The target was the bacterial head decoration protein.

Target sequence: MAVEATTTLNTTPFVLRGLPEALERSDATLLTDAGRTEDLVQYTVLGKVAATGKYVPLTSVTATDGSSMPAAIYLGSDIAAADISAGDVTGLHILEGDALCDEGKLVLENSLTLATTWASSDATTVYDTMTIRDLFKRIGIRFNDVDYIERA

Starting binder sequence: SIDQENLNKANEIFEKAKGRRFKVTFTLVDGSTEVHEIKDIDELIRASRGLLITSVKIQILKPQ

Predicted structure:
């Protein structure tokens, strides 16, 4: 097997450690958004529309359709805004739980952060004081802090 | 999976040498390796799913 050229690309993984049952799927659906102007980039936090089971970028902590609850993180390659505006995007590669992830690579849209406090517009949920970080714990997704090696 | 910056670099290699055979070796966080023959970016993406990859080595194979 003769080799003409070699290129080596170094990386660090977003998922730092998964449990044996870490939940990755490649068969999810991203809901179309006719007004979408930006690509969906790798490691974007997703919510899920409860009525349809389809995923959207998490852009609000006050939506009442289920999409404000962090439900997954997008693992696939960037998706062009034009593809999202043209129709649902199938074959979506997502992480649904049971993993330790690199906080530094995570993407949240609409200026949200892991510290943003969830606030349902129906005002009756027990989650109103939980952060997005806290809510991810409910599905077993945790994030490294930058100092994870300081405590032996 | 493979970060988007490296997917873009790999795609550039595959497109510049379109029609050639490529041997791709993943090195994983535990030090183990997986070897794949890959022809394009779509195959690379599929092969990388679920892997904790620290290195992607792309080798362009000589003709024949």
């Amino acid at each position: 097997m003769a080799v003409e050229a070699t290129t080596t690309l170094n990386t660090t993984p977003f998922v730092l450690r998964g449990l044996p049952e870490a939940l990755e799927r490649s068969d999810a659906t991203l809901l179309t958004d006719a007004g979408r102007t930006e690509d969906l980039v790798q490691y974007t936090v997703l919510g899920k529309v409860a009525a349809t089971g389809k995923y959207v970028p998490l852009t609000s902590v006050t939506a009442t359709d289920g999409s404000s609850m962090p439900a997954a993180i997008y693992l696939g390659s960037d998706i062009a805004a034009a593809d999202i505006s043209a129709g649902d995007v199938t074959g979506l590669h997502i992480l649904e739980g049971d993993a330790l992830c690199d906080e530094g690579k995570l993407v949240l849209e609409n200026s949200l952060t892991l510290a943003t406090t969830w606030a349902s517009s129906d005002a009756t949920t027990v989650y109103d004081t939980m952060t997005i970080r806290d809510l991810f714990k409910r599905i077993g997704i945790r994030f490294n802090d930058v100092d994870y090696i300081e405590r032996a | 999976s493979i970060d988007q910056e490296n997917l873009n670099k790999a795609n550039e290699i595959f497109e510049k040498a379109k029609g050639r055979r490529f041997k791709v070796t993943f090195t994983l966080v535990d030090g183990s390796t997986e070897v794949h023959e890959i022809k394009d970016i779509d195959e690379l993406i599929r092969a990388s799913r679920g892997l904790l990859i620290t290195s992607v080595k792309i080798q362009i194979l000589k003709p024949q």

Every structure and effect on binding below came from computation, so each is a plausible estimate and none is a measurement.

Round 1 made the swap Asp3Gln in the binder's N-terminal loop, and the modelled interface deteriorated sharply. Aspartate had hydrogen-bonded to the target's Thr11, and glutamine did too, so that contact did not explain the loss. The site may have preferred the negative charge or the shorter side chain. The starting design remained the parent sequence.

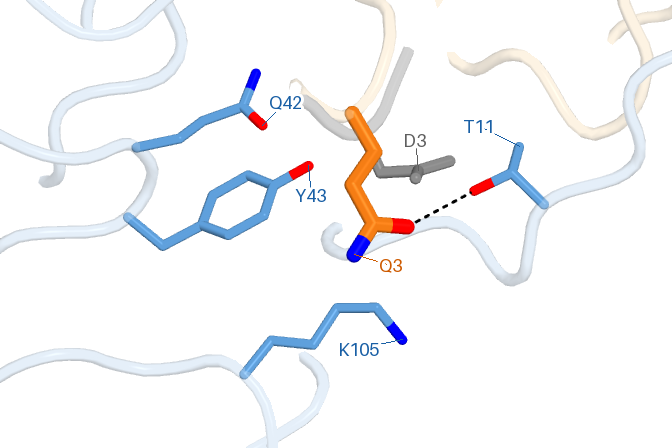
Asp3Gln is shown with the old side chain in gray, the new one in orange, and the target's Thr11, Gln42, Tyr43 and Lys105 in blue. Throughout, dashed lines are the polar contacts of just the one model drawn; the discussion ignores those that don't recur across predictions.

Round 2 paired Arg49Glu with Leu61Ile, and the predicted effect was positive. In a binder loop, Arg49 had rested against the target's Ser26 and His93. Glutamate kept the His93 contact and formed a hydrogen bond with Ser26, a natural partner for a carboxylate. At the end of the binder's third strand, isoleucine lay against the target's Met1 just as leucine had. The new bond was a possible reason for the gain, but the swaps came together, and both entered the parent sequence.

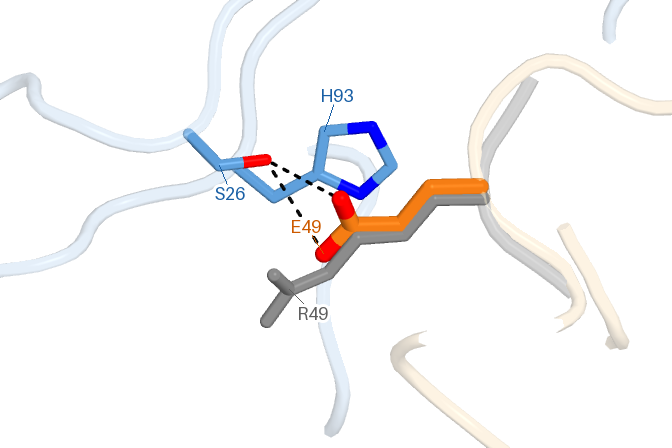
Arg49Glu is shown beside the target's Ser26 and His93.

With Lys9Tyr and Val56Leu in round 3, the modelled interface deteriorated badly. In the binder's first helix, Lys9 had packed against the target's Leu9, and tyrosine reached the target's Thr7 as well. In the third strand, Leu56 kept valine's backbone hydrogen bond to the target's Leu9 and added side-chain contact with it. The extra contacts evidently did not help. Two larger residues may have crowded the same spot, or the strand may have missed valine, whose branching near the backbone favors an extended shape. Neither swap was kept.

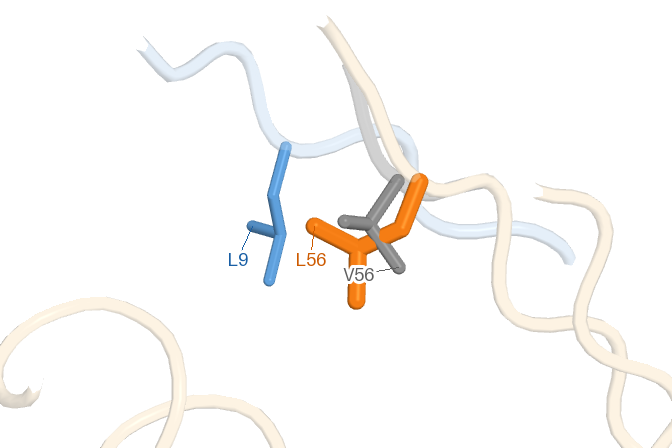
Val56Leu is shown next to the target's Leu9.

Round 4 introduced Gln4Asn and Val56Asn, with a strongly negative predicted effect. Gln4, in the binder's first helix, had lain against the target's Ser77 and Asp78 and made hydrogen bonds involving the backbone with Gln42 and Asp78. The variant could not be placed reliably on the target, so its contacts were unknown. Asparagine has less reach than glutamine and suits a strand less well than valine, and either difference could have mattered. The pair was discarded.

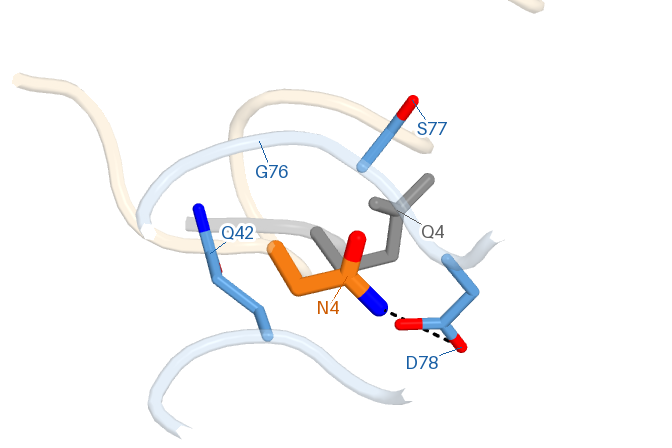
Gln4Asn is shown with the target's Gln42, Gly76, Ser77 and Asp78.

In round 5, Leu52Val and Val56Gln made the modelled interface deteriorate markedly. The binder's loop residue 52 shifted its contact from the target's Val15 to Pro13, which the binder's Val29 stopped touching. Gln56 retained the backbone bond to the target's Leu9 and packed against it. Elsewhere, the binder's Ser55 gained a hydrogen bond to the target's Asn10, and its Ile60 met the target's Glu4. Those additions may have been outweighed by the lost Val15 contact or by a polar side chain beside the greasy Leu9. The parent sequence stood.

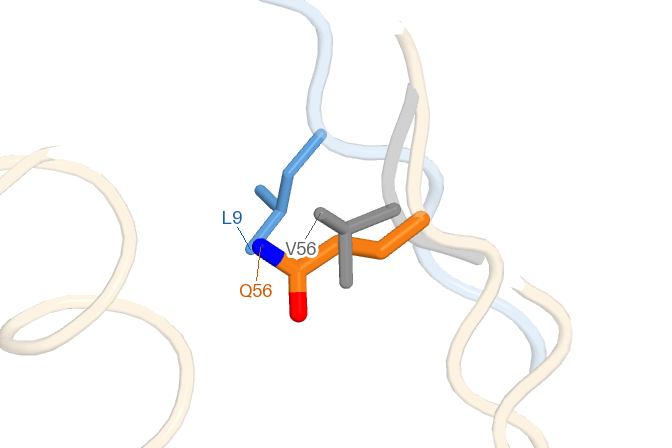
Val56Gln is shown against the target's Leu9.

The predicted effect of Asp3Thr, alone in round 6, was severely negative. Aspartate had bonded to the target's Thr11, whereas the threonine variant had no dependable placement at all. Threonine is short and can form hydrogen bonds, but it is uncharged. Together with the glutamine result, this suggested that polarity alone was insufficient here, and Asp3 stayed.

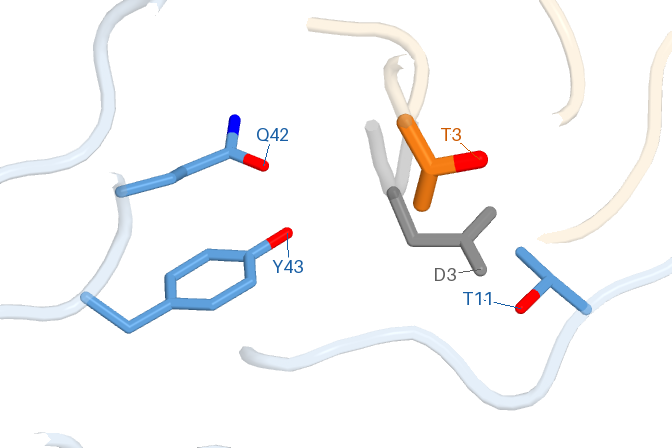
Asp3Thr is shown near the target's Thr11, Gln42 and Tyr43.

Round 7 combined Ile2Tyr with Ser55Ile, and the modelled interface deteriorated greatly. The binder's Ile2 had formed a backbone hydrogen bond with the target's Gln42, while Ser55, in the third strand, had only grazed the target's stretch from Thr8 to Thr11. How the variant sat on the target was uncertain. Both new side chains were bulkier and might have obstructed a close approach, but their effects could not be separated. Both were dropped.

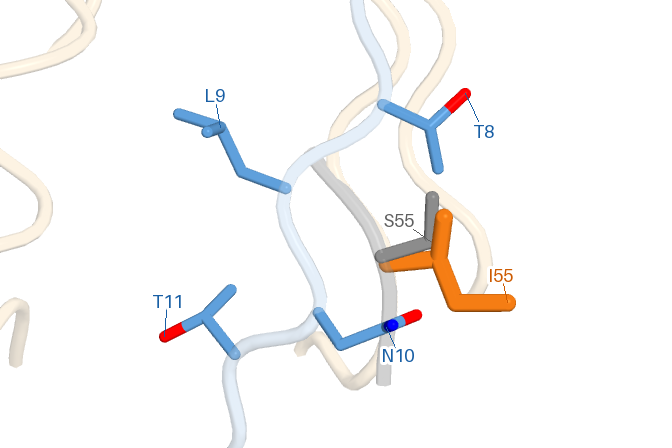
Ser55Ile is shown alongside the target's Thr8, Leu9, Asn10 and Thr11.

Asp3His and Ile13His followed in round 8, and their predicted effect was heavily negative. In the parent sequence, Asp3 bonded to the target's Thr11, and Ile13, in the first helix, packed against the target's Thr7. No trustworthy arrangement emerged for the histidines. Removing the aspartate might have been enough to cause the loss, so little could be concluded about position 13. Neither histidine was retained.

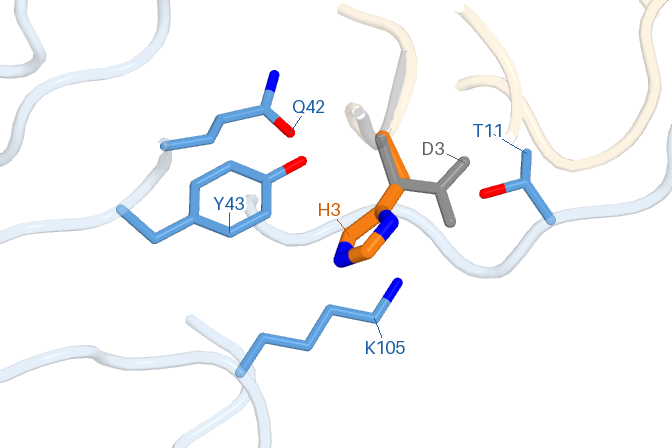
Asp3His, laid onto the earlier design's pose, is shown with the target's Thr11, Gln42, Tyr43 and Lys105.

Round 9 tried Asp3Tyr with Glu49Arg, and the modelled interface deteriorated steeply. The swaps removed the carboxylates that had bonded to the target's Thr11 and Ser26, and the resulting complex was too uncertain to read. Arg49 had been compatible with a defined interface in the starting design, which made the large, neutral ring at position 3 the likelier cause, though this round did not isolate it. The parent sequence was unchanged.

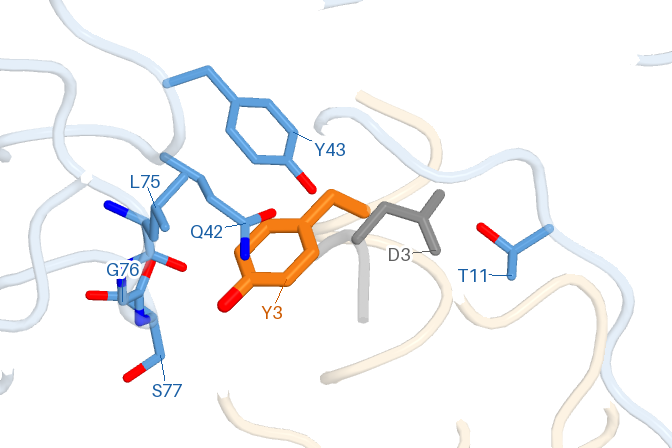
Asp3Tyr, superimposed on the earlier design's pose, is shown among the target's Thr11, Gln42, Tyr43, Leu75, Gly76 and Ser77.

Round 10 brought Gly50Lys and Gln59Glu, and the modelled interface improved. In the parent sequence, the loop residue Gly50 hardly reached the target's Glu24. Lysine packed against it, placing a positive side chain near a negative one, although no salt bridge was seen. In the third strand, Glu59 lay on the target's Val3 and Thr6 as glutamine had. The lysine offered the more visible explanation, without being tested alone. Both swaps were carried forward.

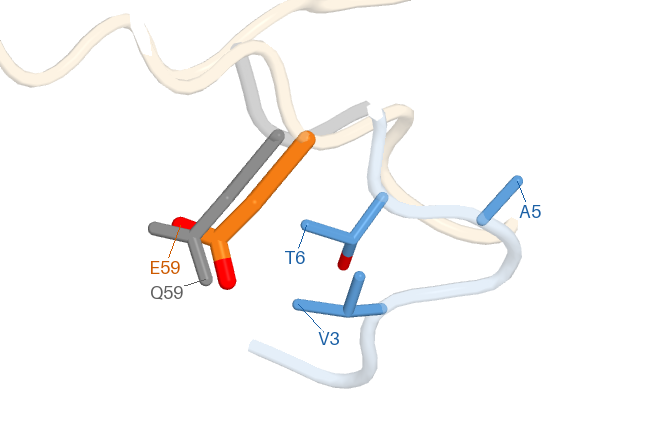
Gln59Glu is shown with the target's Val3, Ala5 and Thr6.

For Leu52Trp in round 11, the predicted effect was large and negative. Leucine had packed against the target's Val15, and tryptophan kept that contact while extending to Arg17. An aromatic ring can sit well against arginine, so the contacts gave no clear reason for the loss. The broad, rigid ring may have been too much for this loop to accommodate, and leucine remained.

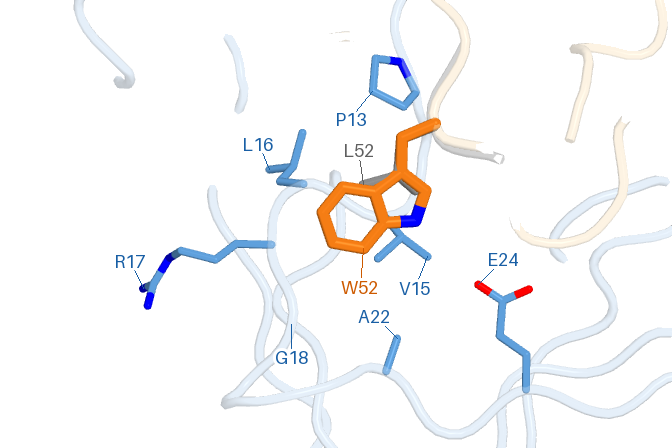
Leu52Trp is shown with nearby target residues, including Pro13, Val15, Arg17 and Glu24.

Ala10Gly, in round 12, left the modelled interface essentially unchanged. Both residues, in the binder's first helix, merely brushed the target's Leu9, so the alanine's methyl group probably contributed little. The binder's Asp3 picked up a contact with the target's Lys105, with no overall benefit. The parent sequence kept its alanine.

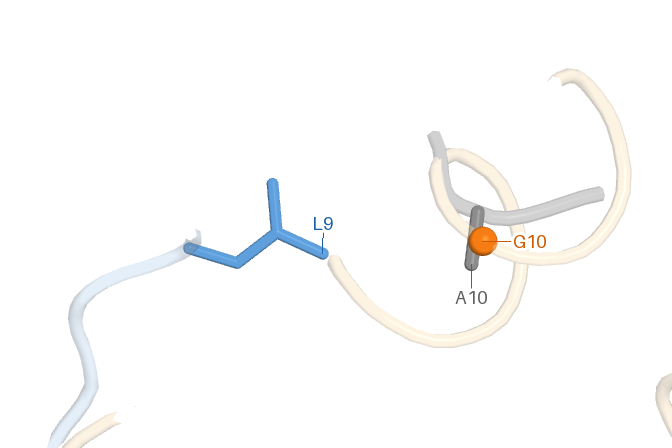
Ala10Gly is shown near the target's Leu9.

Round 13 restored two original residues through Glu49Arg and Glu59Gln, and the predicted effect was neutral. Arg49 gave up the hydrogen bond to the target's Ser26 but packed against it and His93, while Gln59 kept the contacts with the target's Val3 and Thr6. Unless the swaps cancelled each other, neither glutamate was essential. That pointed toward Lys50 as the useful change in round 10 and cast doubt on the importance of the Ser26 bond. The glutamates stayed in the parent sequence.

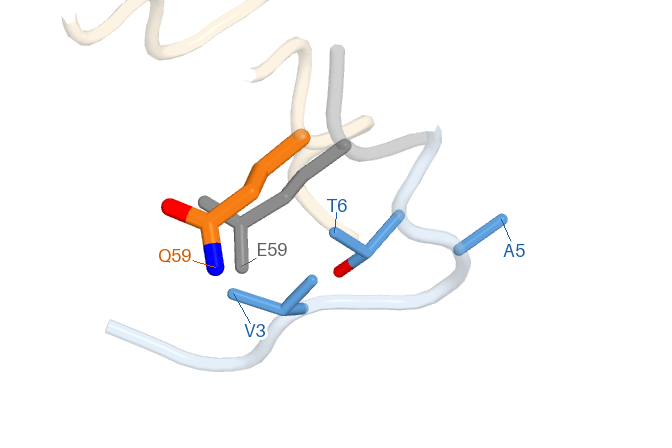
Glu59Gln is shown beside the target's Val3, Ala5 and Thr6.

When round 14 joined Asp3Gln to Glu59Trp, the modelled interface deteriorated drastically. In the model of this parent sequence, Asp3 hydrogen-bonded to the target's Thr11 and Tyr43 and formed a salt bridge with Lys105, while Glu59 lay on the target's Val3 and Thr6. The variant had no credible position on the target. None of the replacements tried at position 3 could have made that salt bridge, which offered one explanation for their shared losses. The tryptophan's own effect was unknown, and both swaps were rejected.

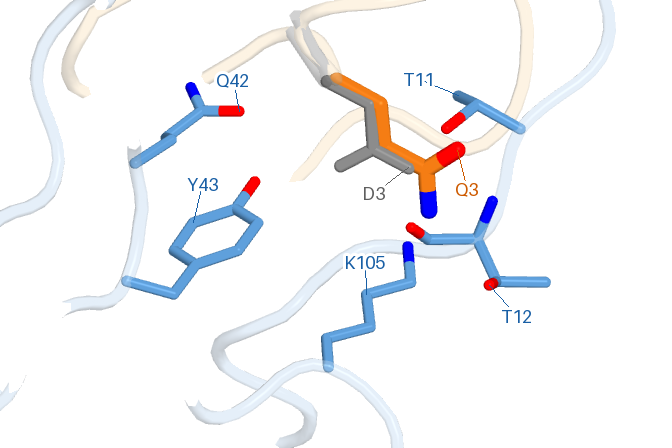
Asp3Gln, overlaid on the earlier design's pose, is shown with the target's Thr11, Thr12, Gln42, Tyr43 and Lys105.

Round 15 made the single swap Leu52Ile, and the predicted effect was positive. Where leucine had packed only against the target's Val15, isoleucine also reached Pro13 and Arg17. The binder's Lys50 gained a backbone hydrogen bond to the target's Glu24, and its Val29 lost contact with Pro13. Since tryptophan had also reached Arg17, and valine Pro13, the benefit probably came from spanning the whole patch with a compact side chain. Ile52 joined the parent sequence.

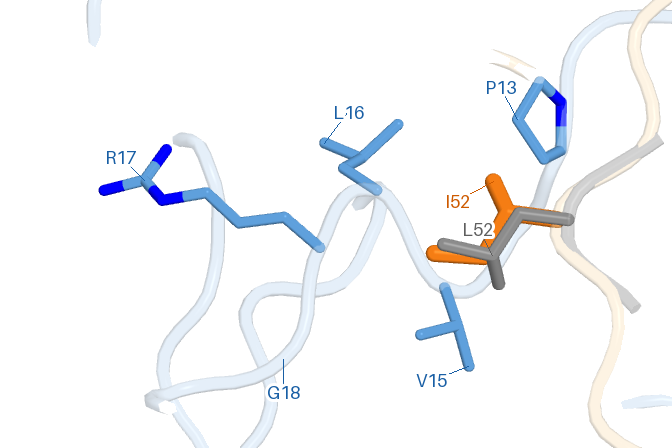
Leu52Ile is shown with the target's Pro13, Val15, Leu16, Arg17 and Gly18.

The predicted effect of Ile61Leu in round 16 was negligible. Either side chain packed against the target's Met1, a flexible terminal residue that presumably cared little about branching. This reversal gave no support to Ile61 as the source of the gain in round 2, which remained without a clear cause. Isoleucine was retained.

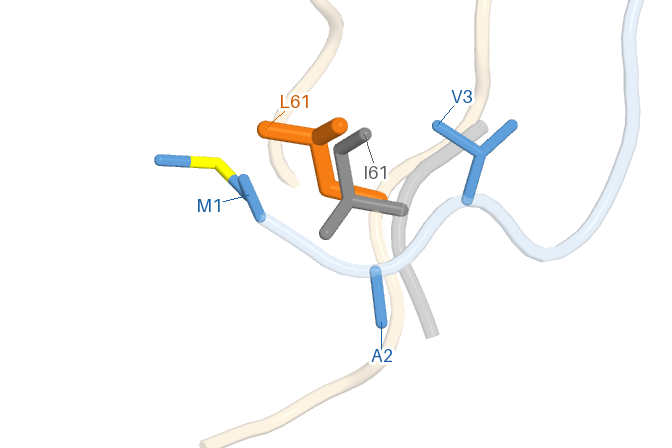
Ile61Leu is shown next to the target's Met1, Ala2 and Val3.

With Gln4Thr in round 17, the modelled interface deteriorated. Threonine preserved the backbone bond to the target's Gln42 and the packing against Asp78, and made hydrogen bonds of its own to both. However, it lost glutamine's contact with the target's Ser77 and the bond to the Asp78 backbone. The longer glutamine probably fitted this loop better and also suited the binder's helix, so it stayed.

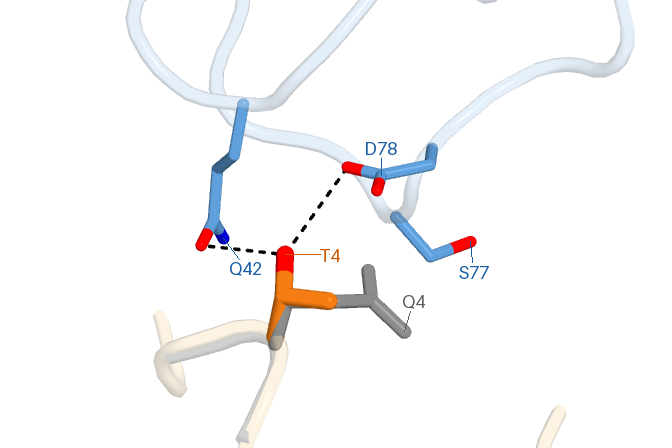
Gln4Thr is shown with the target's Gln42, Ser77 and Asp78.

The best design overall was the one from round 15, carrying Arg49Glu, Gly50Lys, Leu52Ile, Gln59Glu and Leu61Ile. Its modelled interface was confidently placed and greatly improved over the start.

Final binder sequence: SIDQENLNKANEIFEKAKGRRFKVTFTLVDGSTEVHEIKDIDELIRASEKLIITSVKIEIIKPQ

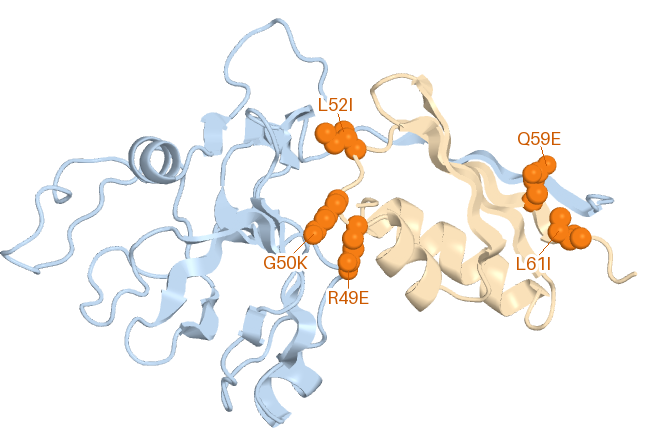
The whole final complex is shown with the target in pale blue, the binder in pale orange, and the side chains that differ from the start as orange spheres.

The predictions favored a binder that paired a strand with the target's N-terminal stretch, from Ala2 to Thr11, through the backbones of binder residues 54, 56, 58, 60 and 62. Valine looked safest at 56, although its replacements were never tested alone. Along that strand, position 59 appeared to accept glutamate or glutamine, and 61 leucine or isoleucine. The binder's Asn6, Lys9 and Ile13 covered the target's Leu9 and Thr7, and its Arg20 formed a salt bridge with the target's Glu4.

Near the binder's N-terminus, the predictions favored a short, acidic aspartate at 3, bonded to the target's Thr11, and a long, polar glutamine at 4, reaching the target's Ser77 and Asp78. In the loop before the third strand, they favored isoleucine at 52 across the target's Pro13, Val15 and Arg17 and, less certainly, lysine at 50 against the target's Glu24. They argued against removing the charge at 3, shortening the side chain at 4, or placing a bulky ring at 52. Added contacts often accompanied a poorer modelled interface, so fit appeared to matter more than extra bulk.